# Swaps across a helical minibinder for a YkoF-type thiamin/hydroxymethylpyrimidine-binding domain

The most distinctive residue of this site is a tryptophan, displayed on a helix of the target beside a phenylalanine, an isoleucine and a leucine. The target is a putative thiamin/hydroxymethylpyrimidine-binding YkoF domain from Actinomycetota, and the binder is a minibinder of 91 residues. Every structure and every outcome below was computed; nothing was measured in the laboratory.

Target sequence: MIAIQVSLYPVGQVDFIKPLNAFWEVLKEKNINHKITPLSTITWDKDEDRLYNTIFEAYRKAREAGPAVMVTTVTTGDKDHIGELLNFL

Starting design: SKEKELKKVIKELKKNLKPYKKNMKELAKKMKENNGGGDDEELLFQVFVAFLYQPPMAFPPETRKLILKLRKFLAQGSVSKEDAFKEIFPN

Predicted structure:
């Protein structure tokens, strides 16, 4: 299992929710587990390639609204390890 | 004076961040919907704090300048995050 924390920072956009919605829409379309925090979107999946590919697709969609910085923090672990990280947030 | 400069920074941020308020509220709403609850004012405060401390490159230049000044006052203890929030978004 893999978890990826994604912090997406639309550059100079007052309507910063628009690129975030585009990002989240891709996660929903692909049925990717996620939790929205004030700082980030926490994602997790059993399939590492699927998660990486989906996040990059979501980032490309978000960039259609304008330039954006994406910062990722990646960790692997079993279900209990990932659960502990999610509860910490 | 320090106090006069802080008051000016907050006044300018109140004006400068006014267009962002609706979108900050929308983010708080998305968090509430996705995560299954939460207090509206507390979520908006959390969004404000996260916004305040995002990488400076995410801000337009004028907003960036004001945010960095506010951060200095916060680090010095001249104002709290809570008081800054209430002054900038007085609801």

The tryptophan is W24, and its helix also carries F16, I17, L20 and N21. Next to this greasy face lies a strand, H34 to T37, whose backbone offers hydrogen-bonding groups, followed by P38 and L39. A loop, V11 to D15, with Y9 and P10 just before it, completes the site.

The starting design met this surface mainly with its first helix. Y20, N23, M24, E26, L27 and K30 faced the target's helix and the nearby V14, while M31, N34 and N35 lay along the strand. From the binder's second helix, Q46 and A50 reached P38. In the loop that follows, Q54 and P55 touched Y9, M57 touched V69, and A58 and P60 met G12. Each swap below was made on the baseline, meaning the best design up to that point.

## M24I and M31E

Both positions are on the binder's first helix. M24 rested against target F16, and M31 covered I36, T37 and P38. Two swaps were made together: a branched isoleucine at 24 and a charged glutamate at 31. The pair was disfavored by the calculation, and the baseline stayed as it was. Neither new residue was placed reliably against the target. A negative charge probably suits the largely nonpolar patch around I36 and P38 poorly, but the two effects cannot be separated here.

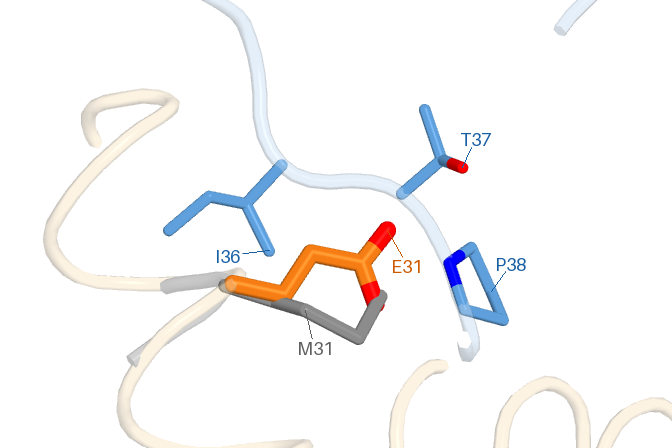
Close-up of M31E, with the old side chain in gray, the new one in orange and target residues I36, T37 and P38 in blue. Dashes in these pictures mark polar contacts in a single prediction; the description keeps to bonds found in a majority of the models.

## A50W

A50, on the binder's second helix, was a small residue set against target P38 and L39. The swap put the largest natural side chain in its place. The modelled interface deteriorated, so alanine was kept. With tryptophan the model no longer gave a dependable placement on the target. The likely reason is size: a residue that fits closely as alanine may leave no room for a bulky ring system.

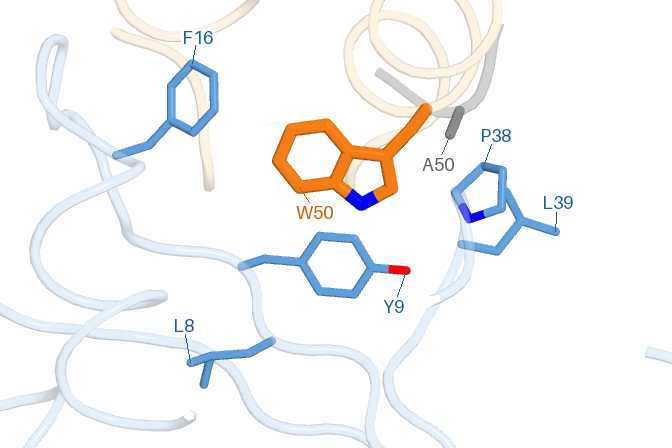
Close-up of A50W with target residues L8, Y9, F16, P38 and L39.

## P55L

P55 sits in the loop after the second helix, where it touched target Y9. Leucine is also nonpolar, but more flexible. The calculation saw no real difference, and the baseline kept its proline. L55 still met Y9. Elsewhere, the hydrogen bond from N34 to the I36 backbone disappeared, as did the contacts of Q46 with P38 and M57 with V69. Why these losses left the ranking level is not clear from the contacts.

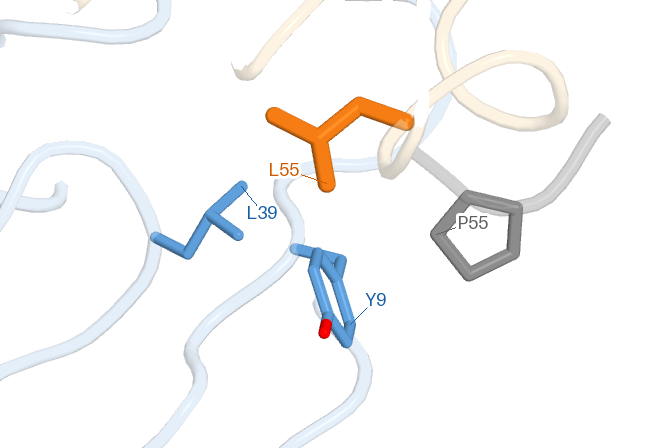
Close-up of P55L, the old binder laid onto the new pose, with target residues Y9 and L39.

## N34L

N34, near the end of the first helix, lay against target I36 and used its side chain to hydrogen-bond to that residue's backbone. Leucine has a similar size but no polar group. This design was disfavored, and asparagine remained. The leucine had no trustworthy position at the interface. A plausible cause is the lost hydrogen bond, which a hydrocarbon side chain cannot replace beside an exposed strand.

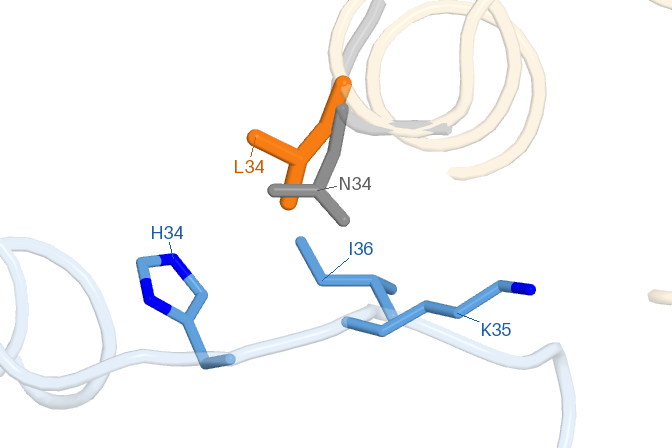
Close-up of N34L with target residues H34, K35 and I36.

## L27K

L27 occupied the middle of the first helix and touched target F16, I17 and W24. The swap exchanged this greasy residue for a long, positively charged one. The calculation favored it, and K27 entered the baseline. The lysine gave up I17 and W24, kept F16, and gained P38, both by contact and through a side-chain hydrogen bond to its backbone. P19 of the binder also came to rest on V14. Lysine probably helped by pairing a long aliphatic stem with a polar tip.

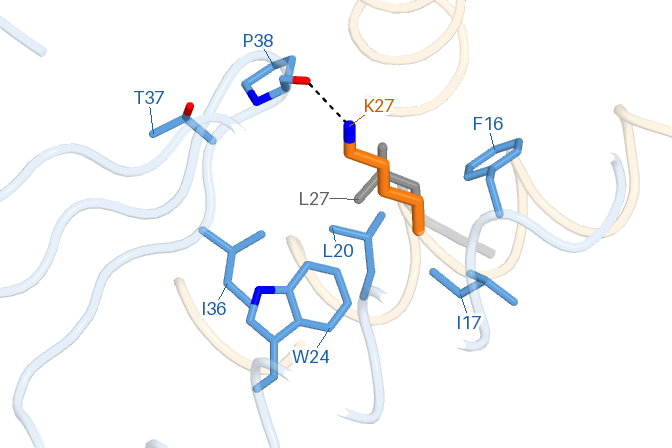
Close-up of L27K with target residues F16, I17, L20, W24, I36, T37 and P38.

## K27F and N35I

K27 now touched F16 and P38 and hydrogen-bonded to the P38 backbone. N35, further along the same helix, lay on target K35 and hydrogen-bonded to the I36 backbone. Phenylalanine went in at 27 and isoleucine at 35. The modelled interface deteriorated, and neither swap was retained. F27 did reach I17, W24, I36 and P38, but I35 made only faint contact with the strand. The binder's N34 lost a hydrogen bond to target H34, and its F51 lost F16. Both swaps removed side-chain hydrogen bonds to the target's backbone, which may explain the result, though the share of each is unknown.

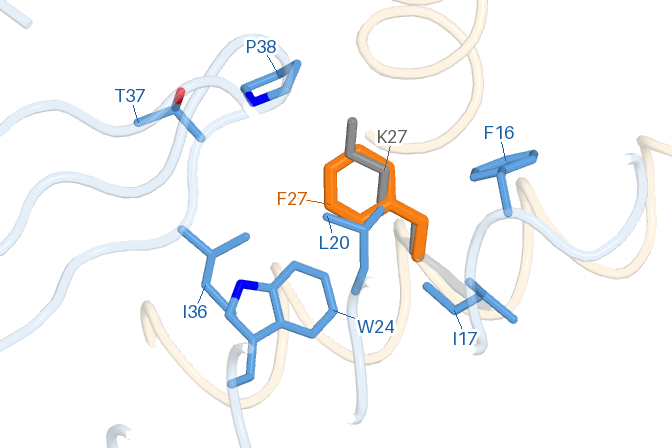
Close-up of K27F with target residues F16, I17, L20, W24, I36, T37 and P38.

## Q46A

Q46, on the second helix, rested against target P38. Alanine cut the side chain back to a single methyl group. The prediction was essentially unchanged, and glutamine stayed in the baseline. A46 still touched P38. Glutamine's polar end had no recorded hydrogen bond to the target, so its removal probably cost little.

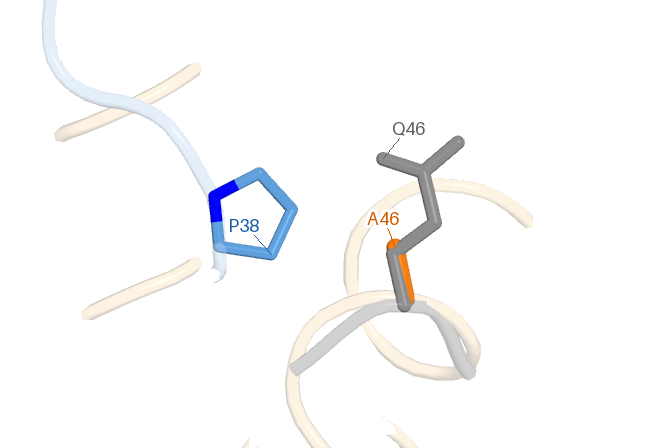
Close-up of Q46A with target residue P38.

## N34H and A58N

In the baseline, the binder's N34 touched K35 and I36 and hydrogen-bonded to the side chain of target H34 and the backbone of I36. A58, in the loop, shared a backbone-to-backbone hydrogen bond with G12. Histidine replaced the first and asparagine the second. Together they were disfavored, and both were dropped. The new histidine bonded to target H34, side chain and backbone, but no longer to the I36 backbone. N58 kept the G12 bond and added contact with Y9, while N23 gained contact with D15 and a hydrogen bond to the I17 backbone. The lost bond to I36 may have mattered, but the pair does not show which swap did the harm.

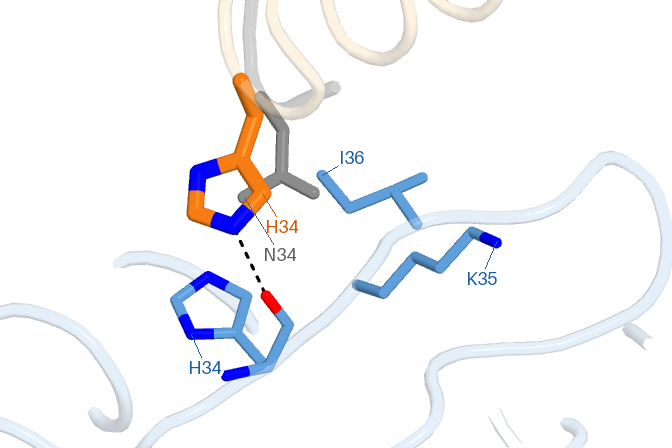
Close-up of N34H with target residues H34, K35 and I36.

## N23S

N23, on the first helix, touched target F16 and I17, and its side chain hydrogen-bonded to the V14 backbone. Serine is smaller but still polar. The calculation favored this design, and S23 was carried forward. Its side chain hydrogen-bonded to the backbone of V14, F16 and I17 while keeping contact with F16 and I17. The bond between the binder's N34 and target H34 was absent from this model. A compact hydroxyl group probably suits the start of the target's helix better than the larger amide.

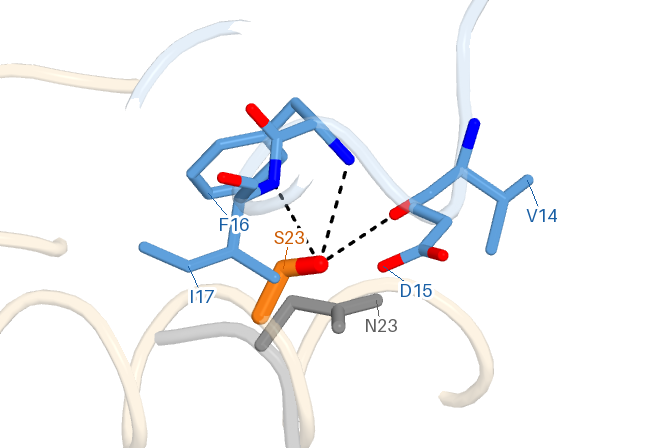
Close-up of N23S with target residues V14, D15, F16 and I17.

## Q46L

Position 46 was revisited, again from a glutamine resting on target P38. Leucine kept much of the bulk but removed the polarity. As far as the calculation could tell, the two designs were equivalent, and the baseline kept glutamine. L46 touched P38 just as its predecessor had. Contact with a proline at this spot apparently makes little demand on the polarity of the side chain.

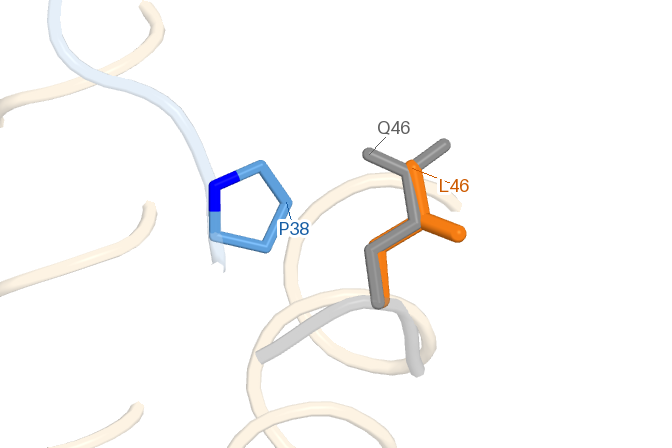
Close-up of Q46L with target residue P38.

## A58L

A58 still held its backbone hydrogen bond to G12, with no side-chain contact of note. Leucine offered a much larger nonpolar group. The modelled interface deteriorated, and alanine was retained. L58 preserved the G12 bond and reached Y9, and the hydrogen bond between the binder's N34 and target H34 returned. The design therefore lost ground despite gaining contacts; leucine's bulk in a tight loop is one possible reason.

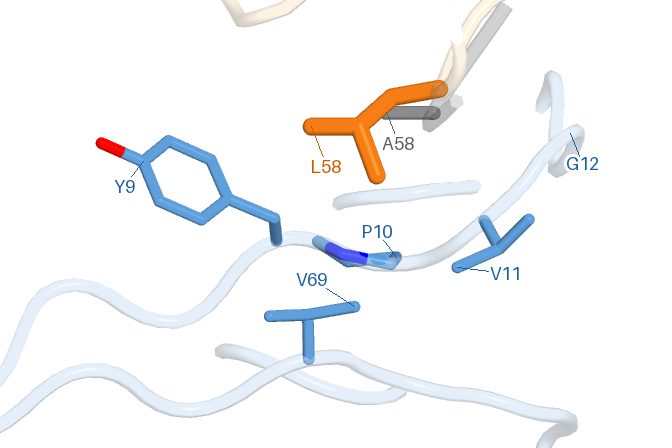
Close-up of A58L with target residues Y9, P10, V11, G12 and V69.

## N16E and M57E

N16, early in the first helix, had no lasting contact with the target. M57, in the loop, touched target V69. Both became glutamate in one design. The calculation favored the pair, and both entered the baseline. E16 still made no steady contact, and E57 only grazed V11. The contacts do not account for the gain, nor do they show which glutamate was responsible.

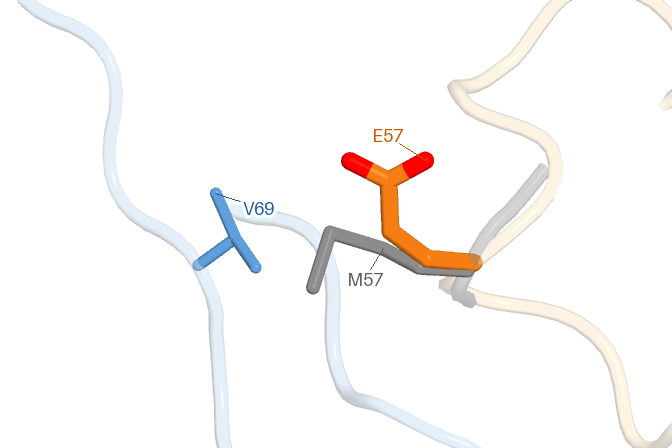
Close-up of M57E with target residue V69.

## M31Y

M31 lay over target I36, T37 and P38. Tyrosine brought an aromatic ring and a hydroxyl group to the same place. The swap was disfavored, and methionine stayed. Y31 touched the same three residues, and K27 additionally met L20, so the list of contacts offers no explanation. One possibility is that a stiff ring adapts to this patch less easily than methionine's flexible chain.

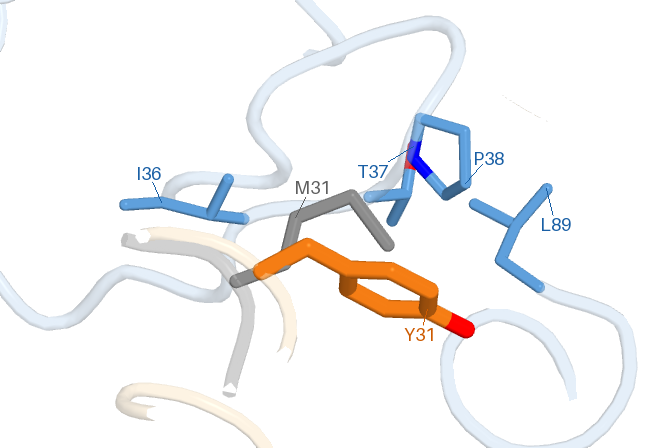
Close-up of M31Y with target residues I36, T37, P38 and L89.

## F45M and A58V

F45, on the second helix, had no steady contact with the target, and A58 was joined to G12 through its backbone. Methionine replaced the first and valine the second. The modelled interface improved, and the baseline took on both swaps. V58 kept the G12 bond and gained contact with V11, whereas P60 lost its contact with G12. M45 remained away from the target. Valine's modest nonpolar side chain may suit V11, but the benefit cannot be assigned to either swap alone.

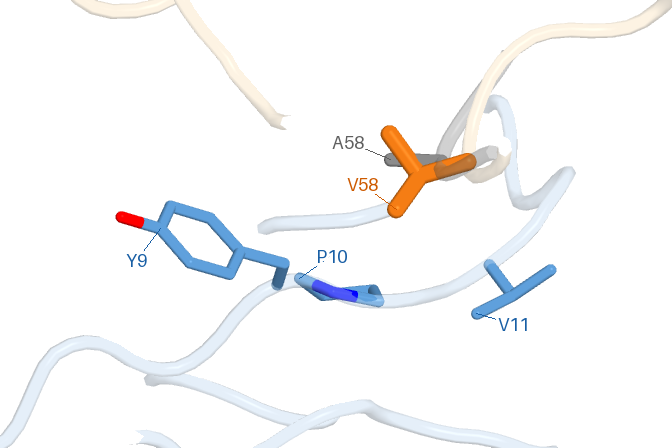
Close-up of A58V with target residues Y9, P10 and V11.

## M24P

M24, within the first helix, rested on target F16. The swap introduced proline, which cannot supply the usual backbone hydrogen bond of a helix. The design was strongly disfavored, and methionine stayed in place. The model offered no reliable arrangement of P24 at the interface. Disruption of the helix that carries most of the contacts is the likely cause.

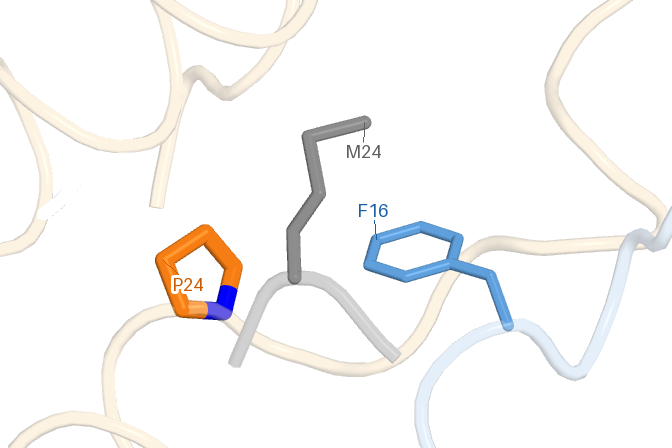
Close-up of M24P, the variant laid onto the earlier design's pose, with target residue F16.

## F51M

F51, at the end of the second helix, lay against target F16 in the baseline. Methionine is also nonpolar but lacks the ring. This design was disfavored, and phenylalanine was kept. M51 made only marginal contact with F16. The broad aromatic face of phenylalanine probably covers F16 better than a thin, flexible chain.

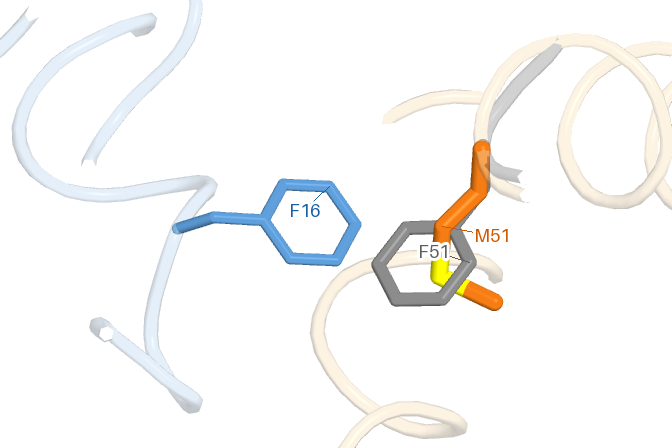
Close-up of F51M with target residue F16.

## N35H

N35 touched target K35 and hydrogen-bonded through its side chain to the I36 backbone. Histidine is larger but still polar. The ranking barely moved, and asparagine was kept. H35 maintained contact with K35 but lost the bond to I36. That bond seems not to be decisive at this position, perhaps because the remaining contact makes up for it.

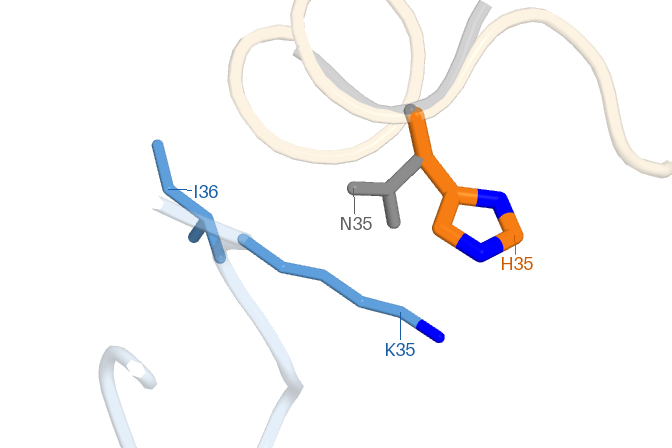
Close-up of N35H with target residues K35 and I36.

## S23Y and N34Y

S23 hydrogen-bonded to the backbone of V14, F16 and I17. The binder's N34 bonded to the side chain of target H34 and the backbone of I36. Tyrosine replaced both residues at once. The calculation strongly disfavored this design, and neither swap was adopted. Neither tyrosine had a dependable position on the target. Two bulky rings in place of compact polar side chains may simply not fit, though the damage cannot be divided between them.

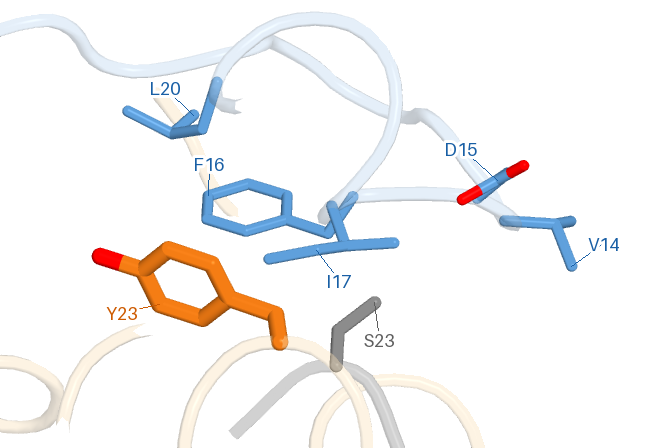
Close-up of S23Y with target residues V14, D15, F16, I17 and L20.

## The final design

The best design overall was the baseline reached with F45M and A58V. It also carried L27K, N23S, N16E and M57E, and it was predicted to be far better than the starting design.

Final design: SKEKELKKVIKELKKELKPYKKSMKEKAKKMKENNGGGDDEELLMQVFVAFLYQPPEVFPPETRKLILKLRKFLAQGSVSKEDAFKEIFPN

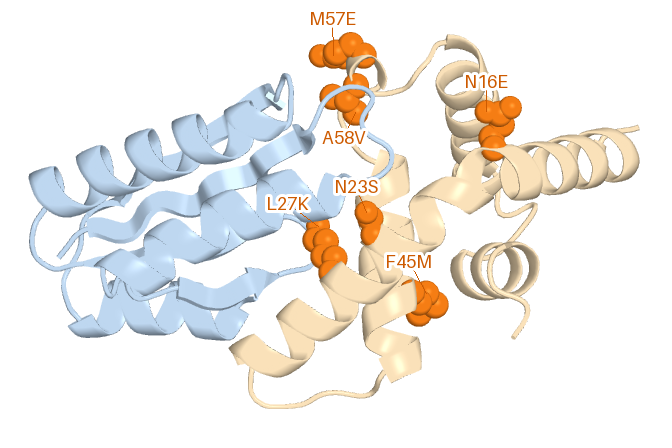
The whole final complex, with the target in pale blue, the binder in pale orange and the side chains that differ from the start as orange spheres.

## What this target wants from a binder

The predictions favor a first helix that combines nonpolar contact with well-placed polar groups. At position 24, methionine against F16 should be kept and proline avoided; isoleucine was tried only alongside M31E. At 31, methionine over I36, T37 and P38 was preferred to tyrosine, and glutamate remains suspect but untested alone.

Several positions favor side chains that can hydrogen-bond to the target's backbone. Serine at 23 was preferred to asparagine beside V14, F16 and I17, and lysine at 27 was preferred to leucine near P38. Asparagine at 34 served the strand better than leucine; histidine and tyrosine also failed there, but only in combination with other swaps. Position 35 is more forgiving, since histidine matched asparagine, while isoleucine was never isolated.

On the second helix, the predictions favor a small residue at 50, where tryptophan was disfavored, and phenylalanine at 51 for F16. Position 46 accepts glutamine, alanine or leucine against P38. In the loop, proline and leucine were equivalent at 55 beside Y9. Valine at 58 appeared in a favored pair, whereas leucine alone was disfavored there, so moderate size is a reasonable but unproven guide. The glutamates at 16 and 57 are worth keeping as a pair, although the contacts do not reveal why.